The target is an RHS repeat protein from Clostridiaceae, possibly a single domain of it.

Target sequence: MDRRVQYVYDAAGNALKRTLLGADGECLESSTRYDLKDRATHRTNPAGGVTRYLYDRNDRLRKEISPYGYEPESDDGAGVSYTYDSRGNRIRTTNALGEVVQELSYNLRNQPVIQKDTFVFL

Starting binder sequence: SKGLSLEEKAELLIKIMAEYLKAKKEKDPKKRSEEVKKSGQEFMKVHREIFKLLPLESKRKLEKILPENYENAEDFEKDLREVIENN

All structures and outcomes described here are computed predictions, and none has been measured.

## Mutant 1

Q: The reference, meaning the best binder so far, is initially the starting design. How does it fare with R32->D in helix 2 and E68->N in a loop?

A: The pair is predicted to diminish binding sharply. In the reference, R32 grazes target E26 and E68 hydrogen-bonds to target Y68; the mutant has no reliable placement. Aspartate may be repelled by E26, but either edit could be responsible.

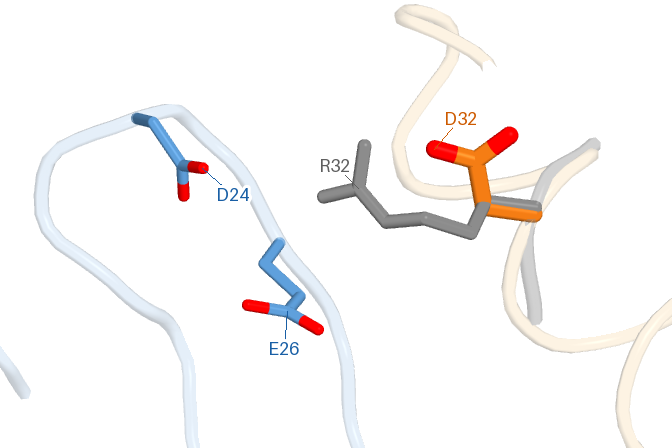
R32->D near target D24 and E26, with the mutant overlaid on the reference pose, the old side chain gray, the new one orange and target residues blue. These views use one predicted model apiece and draw its polar contacts as dashes; a bond that most other predictions lack is treated as absent in the text.

## Mutant 2

Q: What does L56->V do in the binder's helix 3?

A: Predicted binding is essentially unchanged, so the reference stands. Leucine packs against target L97, whereas the shorter valine only brushes target E99. Binder V36 also loses target A47. Neither contact seems essential.

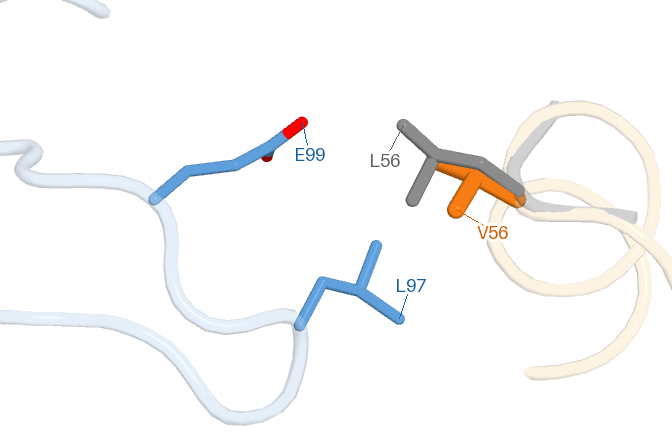
L56->V beside target L97 and E99.

## Mutant 3

Q: What follows from R32->K together with K59->L in helix 3?

A: This is a far poorer predicted binder. R32's light touch on target E26 and K59's packing on target L97 give way to an uncertain pose. Position 32 keeps its charge and leucine seems a reasonable partner for L97, so the contacts offer no clear explanation.

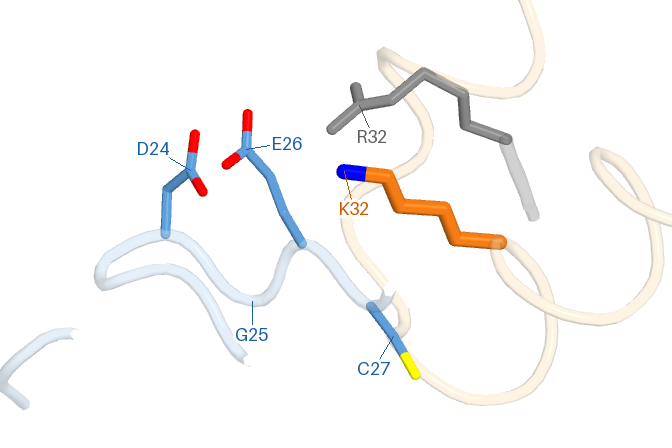
R32->K near target D24, G25, E26 and C27.

## Mutant 4

Q: How does the binder respond to L56->K with the loop edit P67->M?

A: The combination is expected to hurt. Binder L56 and P67 originally rest on target L97 and Y68, and the mutant cannot be placed with confidence. A charge beside greasy L97 or a loop loosened by losing proline might each contribute.

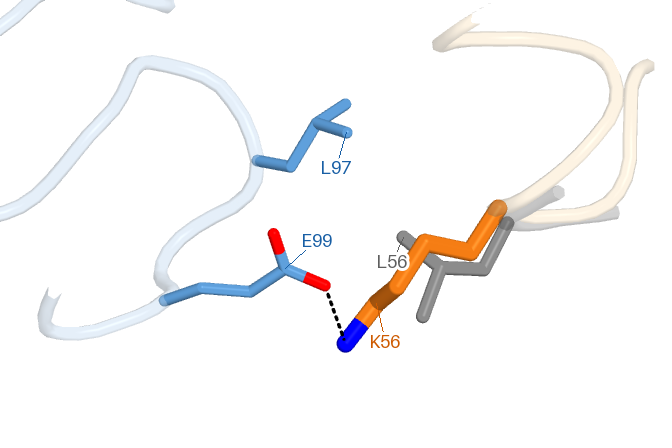
L56->K beside target L97 and E99.

## Mutant 5

Q: What about L56->Y and E63->R, both in helix 3?

A: They are predicted to impair binding severely. Both original residues lie against target L97, and no dependable pose emerges once they are replaced. Larger side chains may crowd this patch, though the charge reversal could also matter.

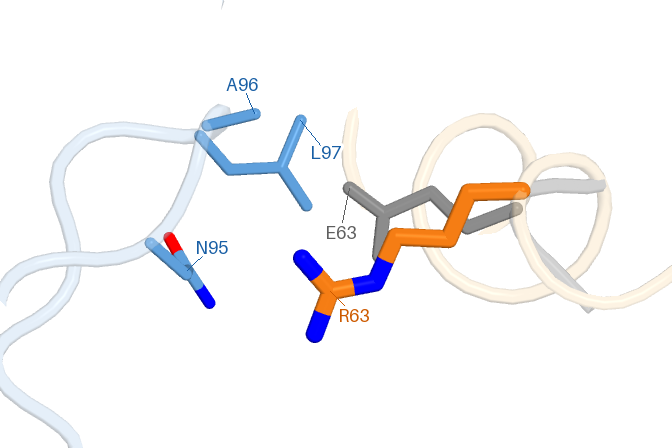
E63->R near target N95, A96 and L97, with the mutant overlaid on the reference pose.

## Mutant 6

Q: What is the effect of L66->K in the loop after helix 3?

A: It is predicted to boost binding, and this mutant becomes the reference. Lysine packs on target Y68 as leucine did, while binder V36 loses target A47. Lysine's hydrocarbon stem may cover the ring while its charged tip stays in water, but the contacts alone do not account for the gain.

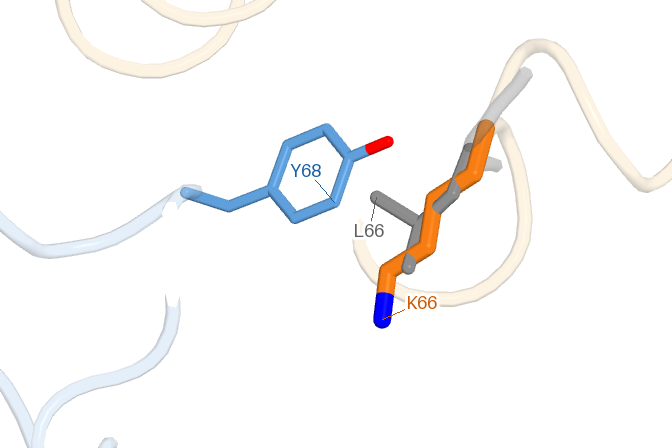
L66->K beside target Y68.

## Mutant 7

Q: How does E63->M compare with the new reference?

A: Predicted binding stays about level, and the edit is not kept. Glutamate only skims target A96 and L97, while methionine packs against target L97 and L122. The added hydrophobic contact brings no evident benefit.

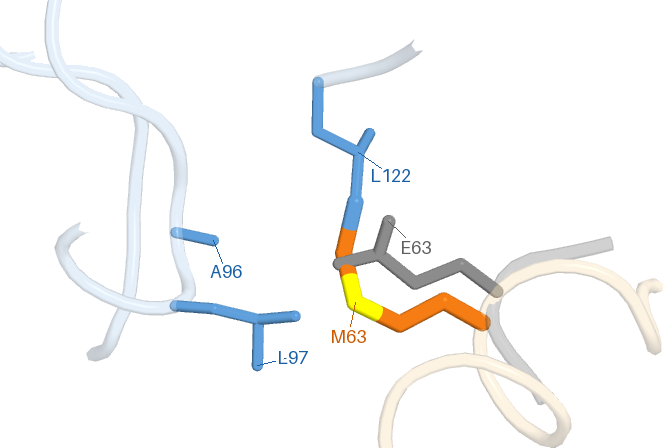
E63->M near target A96, L97 and L122.

## Mutant 8

Q: What happens with Q41->Y and R48->M in helix 2?

A: The pair is expected to hurt badly. Q41 packs on target G48, and R48 lies along target G69, Y70 and E71, hydrogen-bonding to the Y70 backbone. The mutant's pose is unresolved. Methionine's side chain cannot donate that bond, and tyrosine may be too bulky against G48.

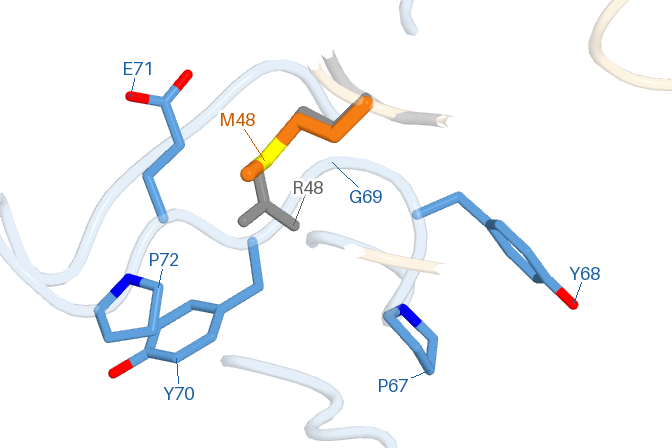
R48->M by the target loop from P67 to P72, with the mutant overlaid on the reference pose.

## Mutant 9

Q: How do F43->L in helix 2 and E63->A fare together?

A: They yield a better predicted binder, and both carry forward. L43 gives up phenylalanine's packing on target Y68, while A63 rests on target L122 instead of skimming A96 and L97. Binder R32 exchanges salt bridges with target D24 and E26 for a hydrogen bond to the G25 backbone. Binder Q41 bonds to the target G48 backbone, and V36 regains target A47. Smaller side chains may let the helices settle differently, but neither edit can be credited alone.

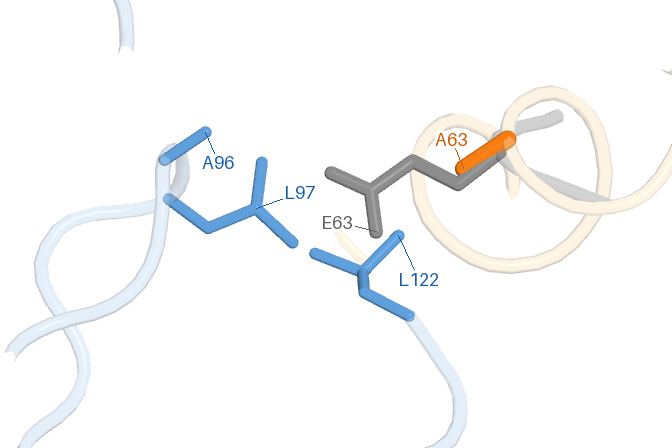
E63->A near target A96, L97 and L122.

## Mutant 10

Q: What comes of G40->A with M44->L in helix 2?

A: The edits are predicted to diminish binding. Position 40 still grazes target A47. M44 spans target G49, P67 and Y68, whereas leucine misses G49. Binder R32 reverts to its salt bridges, and V36 loses A47. Branched leucine may lack methionine's reach, or alanine's methyl group may nudge the helix.

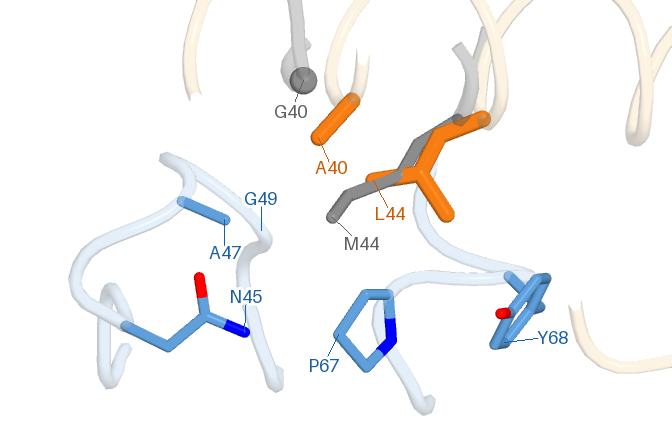
M44->L and G40->A near target N45, A47, G49, P67 and Y68.

## Mutant 11

Q: What is the result of L56->A with P67->V?

A: This pair is predicted to improve binding and sets the new reference. A56 retains only a faint touch on target L97, but binder R60 now packs there; V36 loses target A47. Binder P67's packing on target Y68 becomes a hydrogen bond from the V67 backbone. Replacing proline frees a backbone NH and may let the loop adjust, although the earlier mutant with methionine here shows that this is no guarantee.

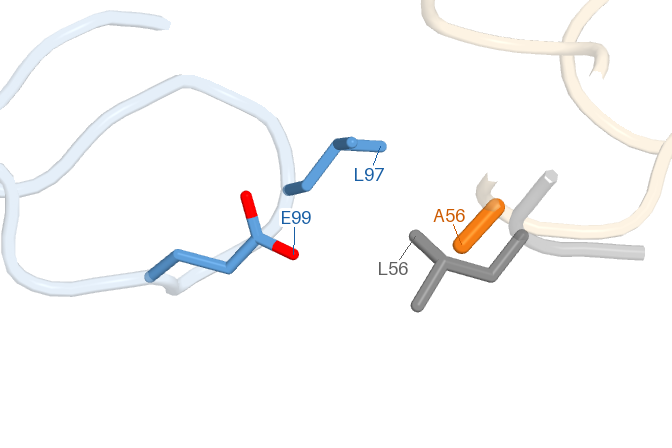
L56->A beside target L97 and E99.

## Mutant 12

Q: How does the binder handle M44->A with N86->S in helix 4?

A: The mutant is a much poorer predicted binder, with no trustworthy pose. M44 bridges target G49, P67 and Y68, while N86 has no lasting target contact. A gap left by alanine is the likelier cause, though the edits are not separated.

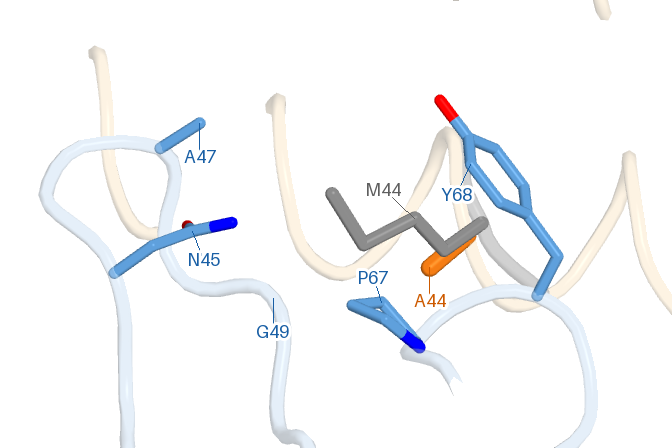
M44->A near target N45, A47, G49, P67 and Y68.

## Mutant 13

Q: What do R48->Q and R60->Y in helix 3 do?

A: They are predicted to impair binding greatly, leaving the pose undetermined. R48 runs along target G69 to E71 and bonds to the Y70 backbone. R60 packs on target L97 and L122 and forms a salt bridge with E99. Both replacements remove positive charge beside a target glutamate, and glutamine may be too short to reach Y70.

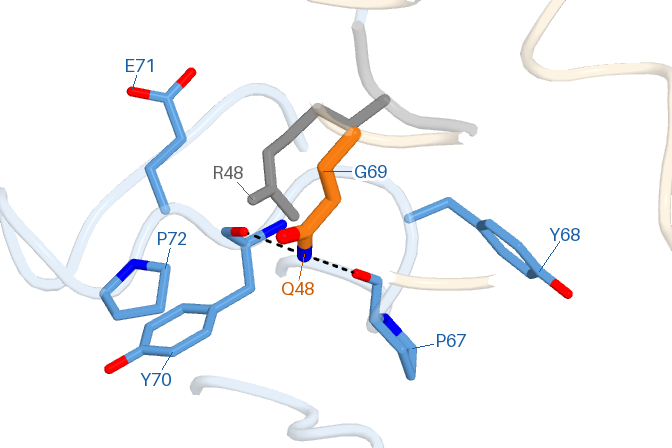
R48->Q by the target loop from P67 to P72.

## Mutant 14

Q: What happens when R32->Y accompanies A56->L?

A: The pair is expected to help, and the reference takes on both edits. R32 hydrogen-bonds to the target G25 backbone, whereas tyrosine lies across G25, E26 and C27. Binder P29 and S33 gain target C27, and K27 gains target D24. Restored L56 packs on target L97 as R60 leaves it. The flat ring plausibly suits this stretch, where glycine exposes the backbone, but L56 may share the credit.

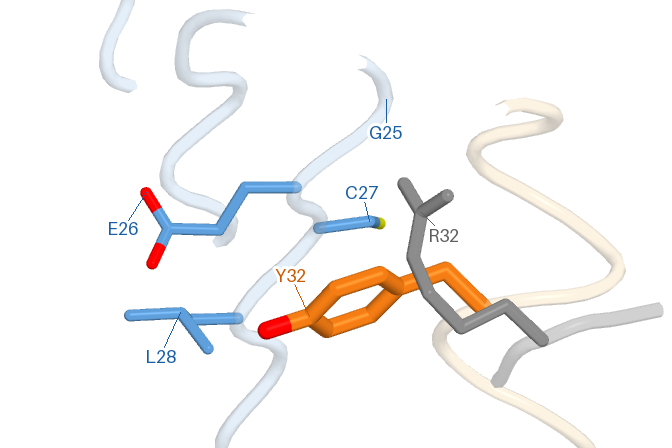
R32->Y near target G25, E26, C27 and L28.

## Mutant 15

Q: How do V36->I and G40->A in helix 2 turn out?

A: They make a poorer predicted binder. V36 lightly touches target P46 and A47, but isoleucine holds no stable contact; position 40 still brushes A47. Binder K30 picks up target D24, E26 and C27, while Y20, K27 and P29 lose target A47, D24 and G25, respectively. Extra bulk near A47 may displace the helix.

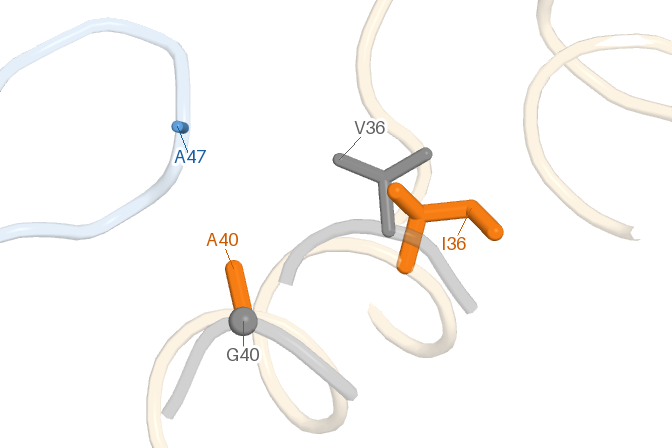
V36->I and G40->A near target A47, with the old binder overlaid on the new pose.

## Mutant 16

Q: What follows from Y20->I in helix 1 and P29->E in helix 2?

A: Together they are predicted to diminish binding steeply. I20 loses tyrosine's packing on target A47. P29 sits on target G25 and C27, whereas glutamate forms a salt bridge with target R3 but lies near the like-charged E26. Binder Y32 also loses G25 and E26. Repulsion and lost packing probably outweigh the new bridge.

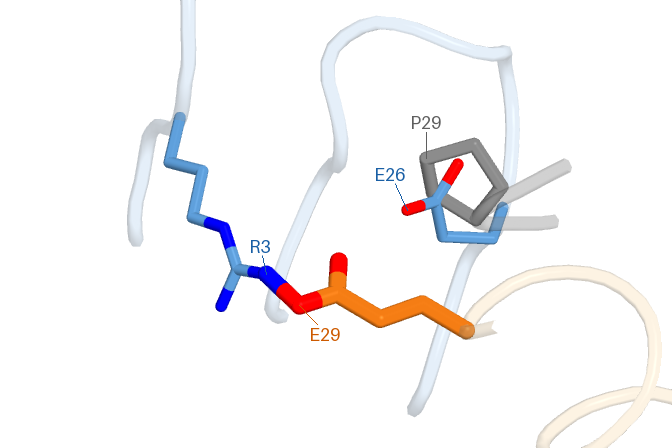
P29->E near target R3 and E26, with the old binder overlaid on the new pose.

## Mutant 17

Q: What does S39->I do in helix 2?

A: It is expected to hurt. Neither side chain keeps in contact with the target, yet binder K27 loses target D24 and Y32 loses target G25. The effect seems indirect, perhaps through the binder's own packing.

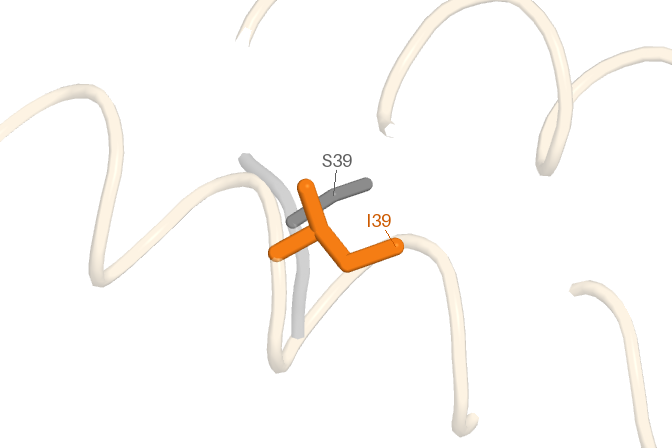
S39->I, with no target residue close enough to be drawn.

## Mutant 18

Q: How does the binder fare with Y32->R and A63->E, both restoring starting residues?

A: The pair is predicted to impair binding. Tyrosine's packing on target G25, E26 and C27 gives way to arginine's hydrogen bond with the G25 backbone, and binder K27 and P29 lose neighboring contacts. Position 63 shifts its light touch from target L122 to A96. Losing the ring is a plausible cause, though glutamate may contribute.

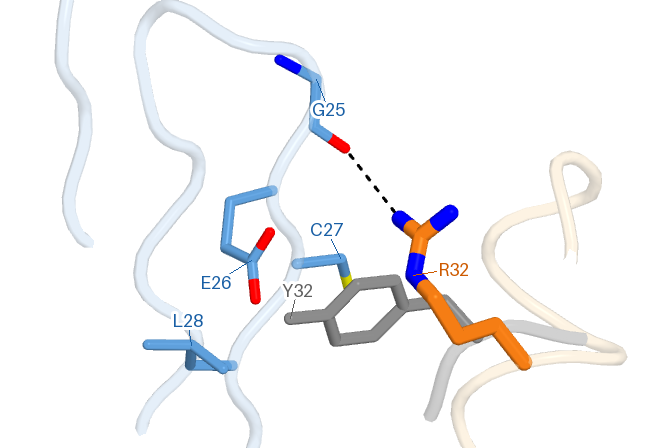
Y32->R near target G25, E26, C27 and L28.

## Mutant 19

Q: What is the effect of the loop edit K27->H with G40->L?

A: This is a far poorer predicted binder. H27 loses lysine's contact with target D24. L40 packs on target A47, which glycine only grazed, but the pose shifts: binder Y20 loses A47, and P29 loses target G25 and C27. Leucine may wedge the surfaces apart, consistent with the setbacks in both mutants carrying alanine here.

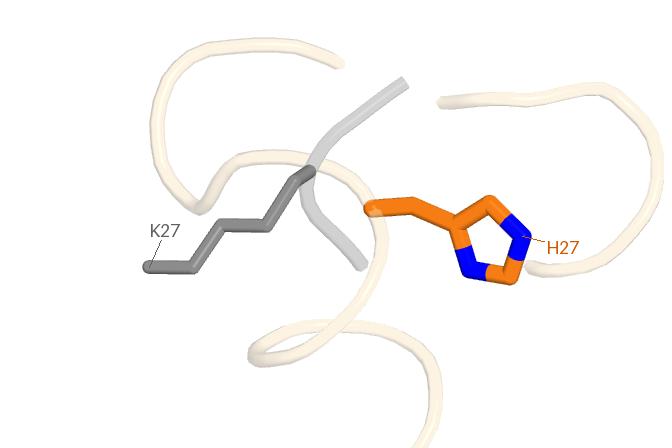
K27->H, with the old binder overlaid on the new pose and no target residue close enough to be drawn.

## The final design

Mutant 14 is the best overall, a far better predicted binder than the start, with a confidently modelled interface. Its net edits are R32->Y, F43->L, E63->A, L66->K and P67->V.

Final binder sequence: SKGLSLEEKAELLIKIMAEYLKAKKEKDPKKYSEEVKKSGQELMKVHREIFKLLPLESKRKLAKIKVENYENAEDFEKDLREVIENN

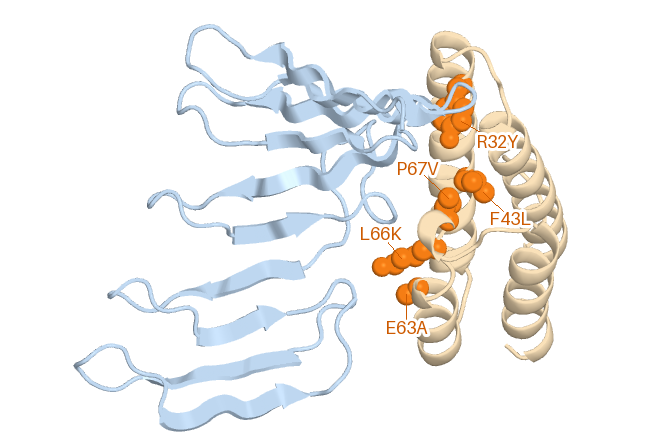
The whole final complex, with the target pale blue, the binder pale orange and side chains that differ from the start as orange spheres.

## What the target wants

The predictions favor an interface centered on binder helix 2. Position 44 suits a long, flexible hydrophobic side chain, methionine, spanning target G49, P67 and Y68. Position 48 suits arginine, which reaches the target Y70 backbone, with K52 nearby pairing with target E71. Binder H47 and the loop residues K66, V67 and E68 surround target Y68 with packing and hydrogen bonds.

Along target D24 to C27, the favored binder residues are K27, a compact P29 and an aromatic Y32. Binder S33 and K37 make polar contacts with target E29, Y20 rests on target A47, and Q41 bonds to the target G48 backbone. Target L97 takes hydrophobic packing from binder F51, L56 and the stem of K59, while R60 pairs with target E99. Smaller hydrophobic residues are tolerated at binder position 56, and alanine is sufficient at 63.

The predictions argue against added bulk at binder positions 36, 39 and 40, acidic side chains near target E26, lysine or tyrosine at 56, and replacing M44 or R48. Most of these preferences come from paired edits, so they are inferences; only the predicted gain from L66->K and the predicted loss from S39->I can be assigned to a single edit.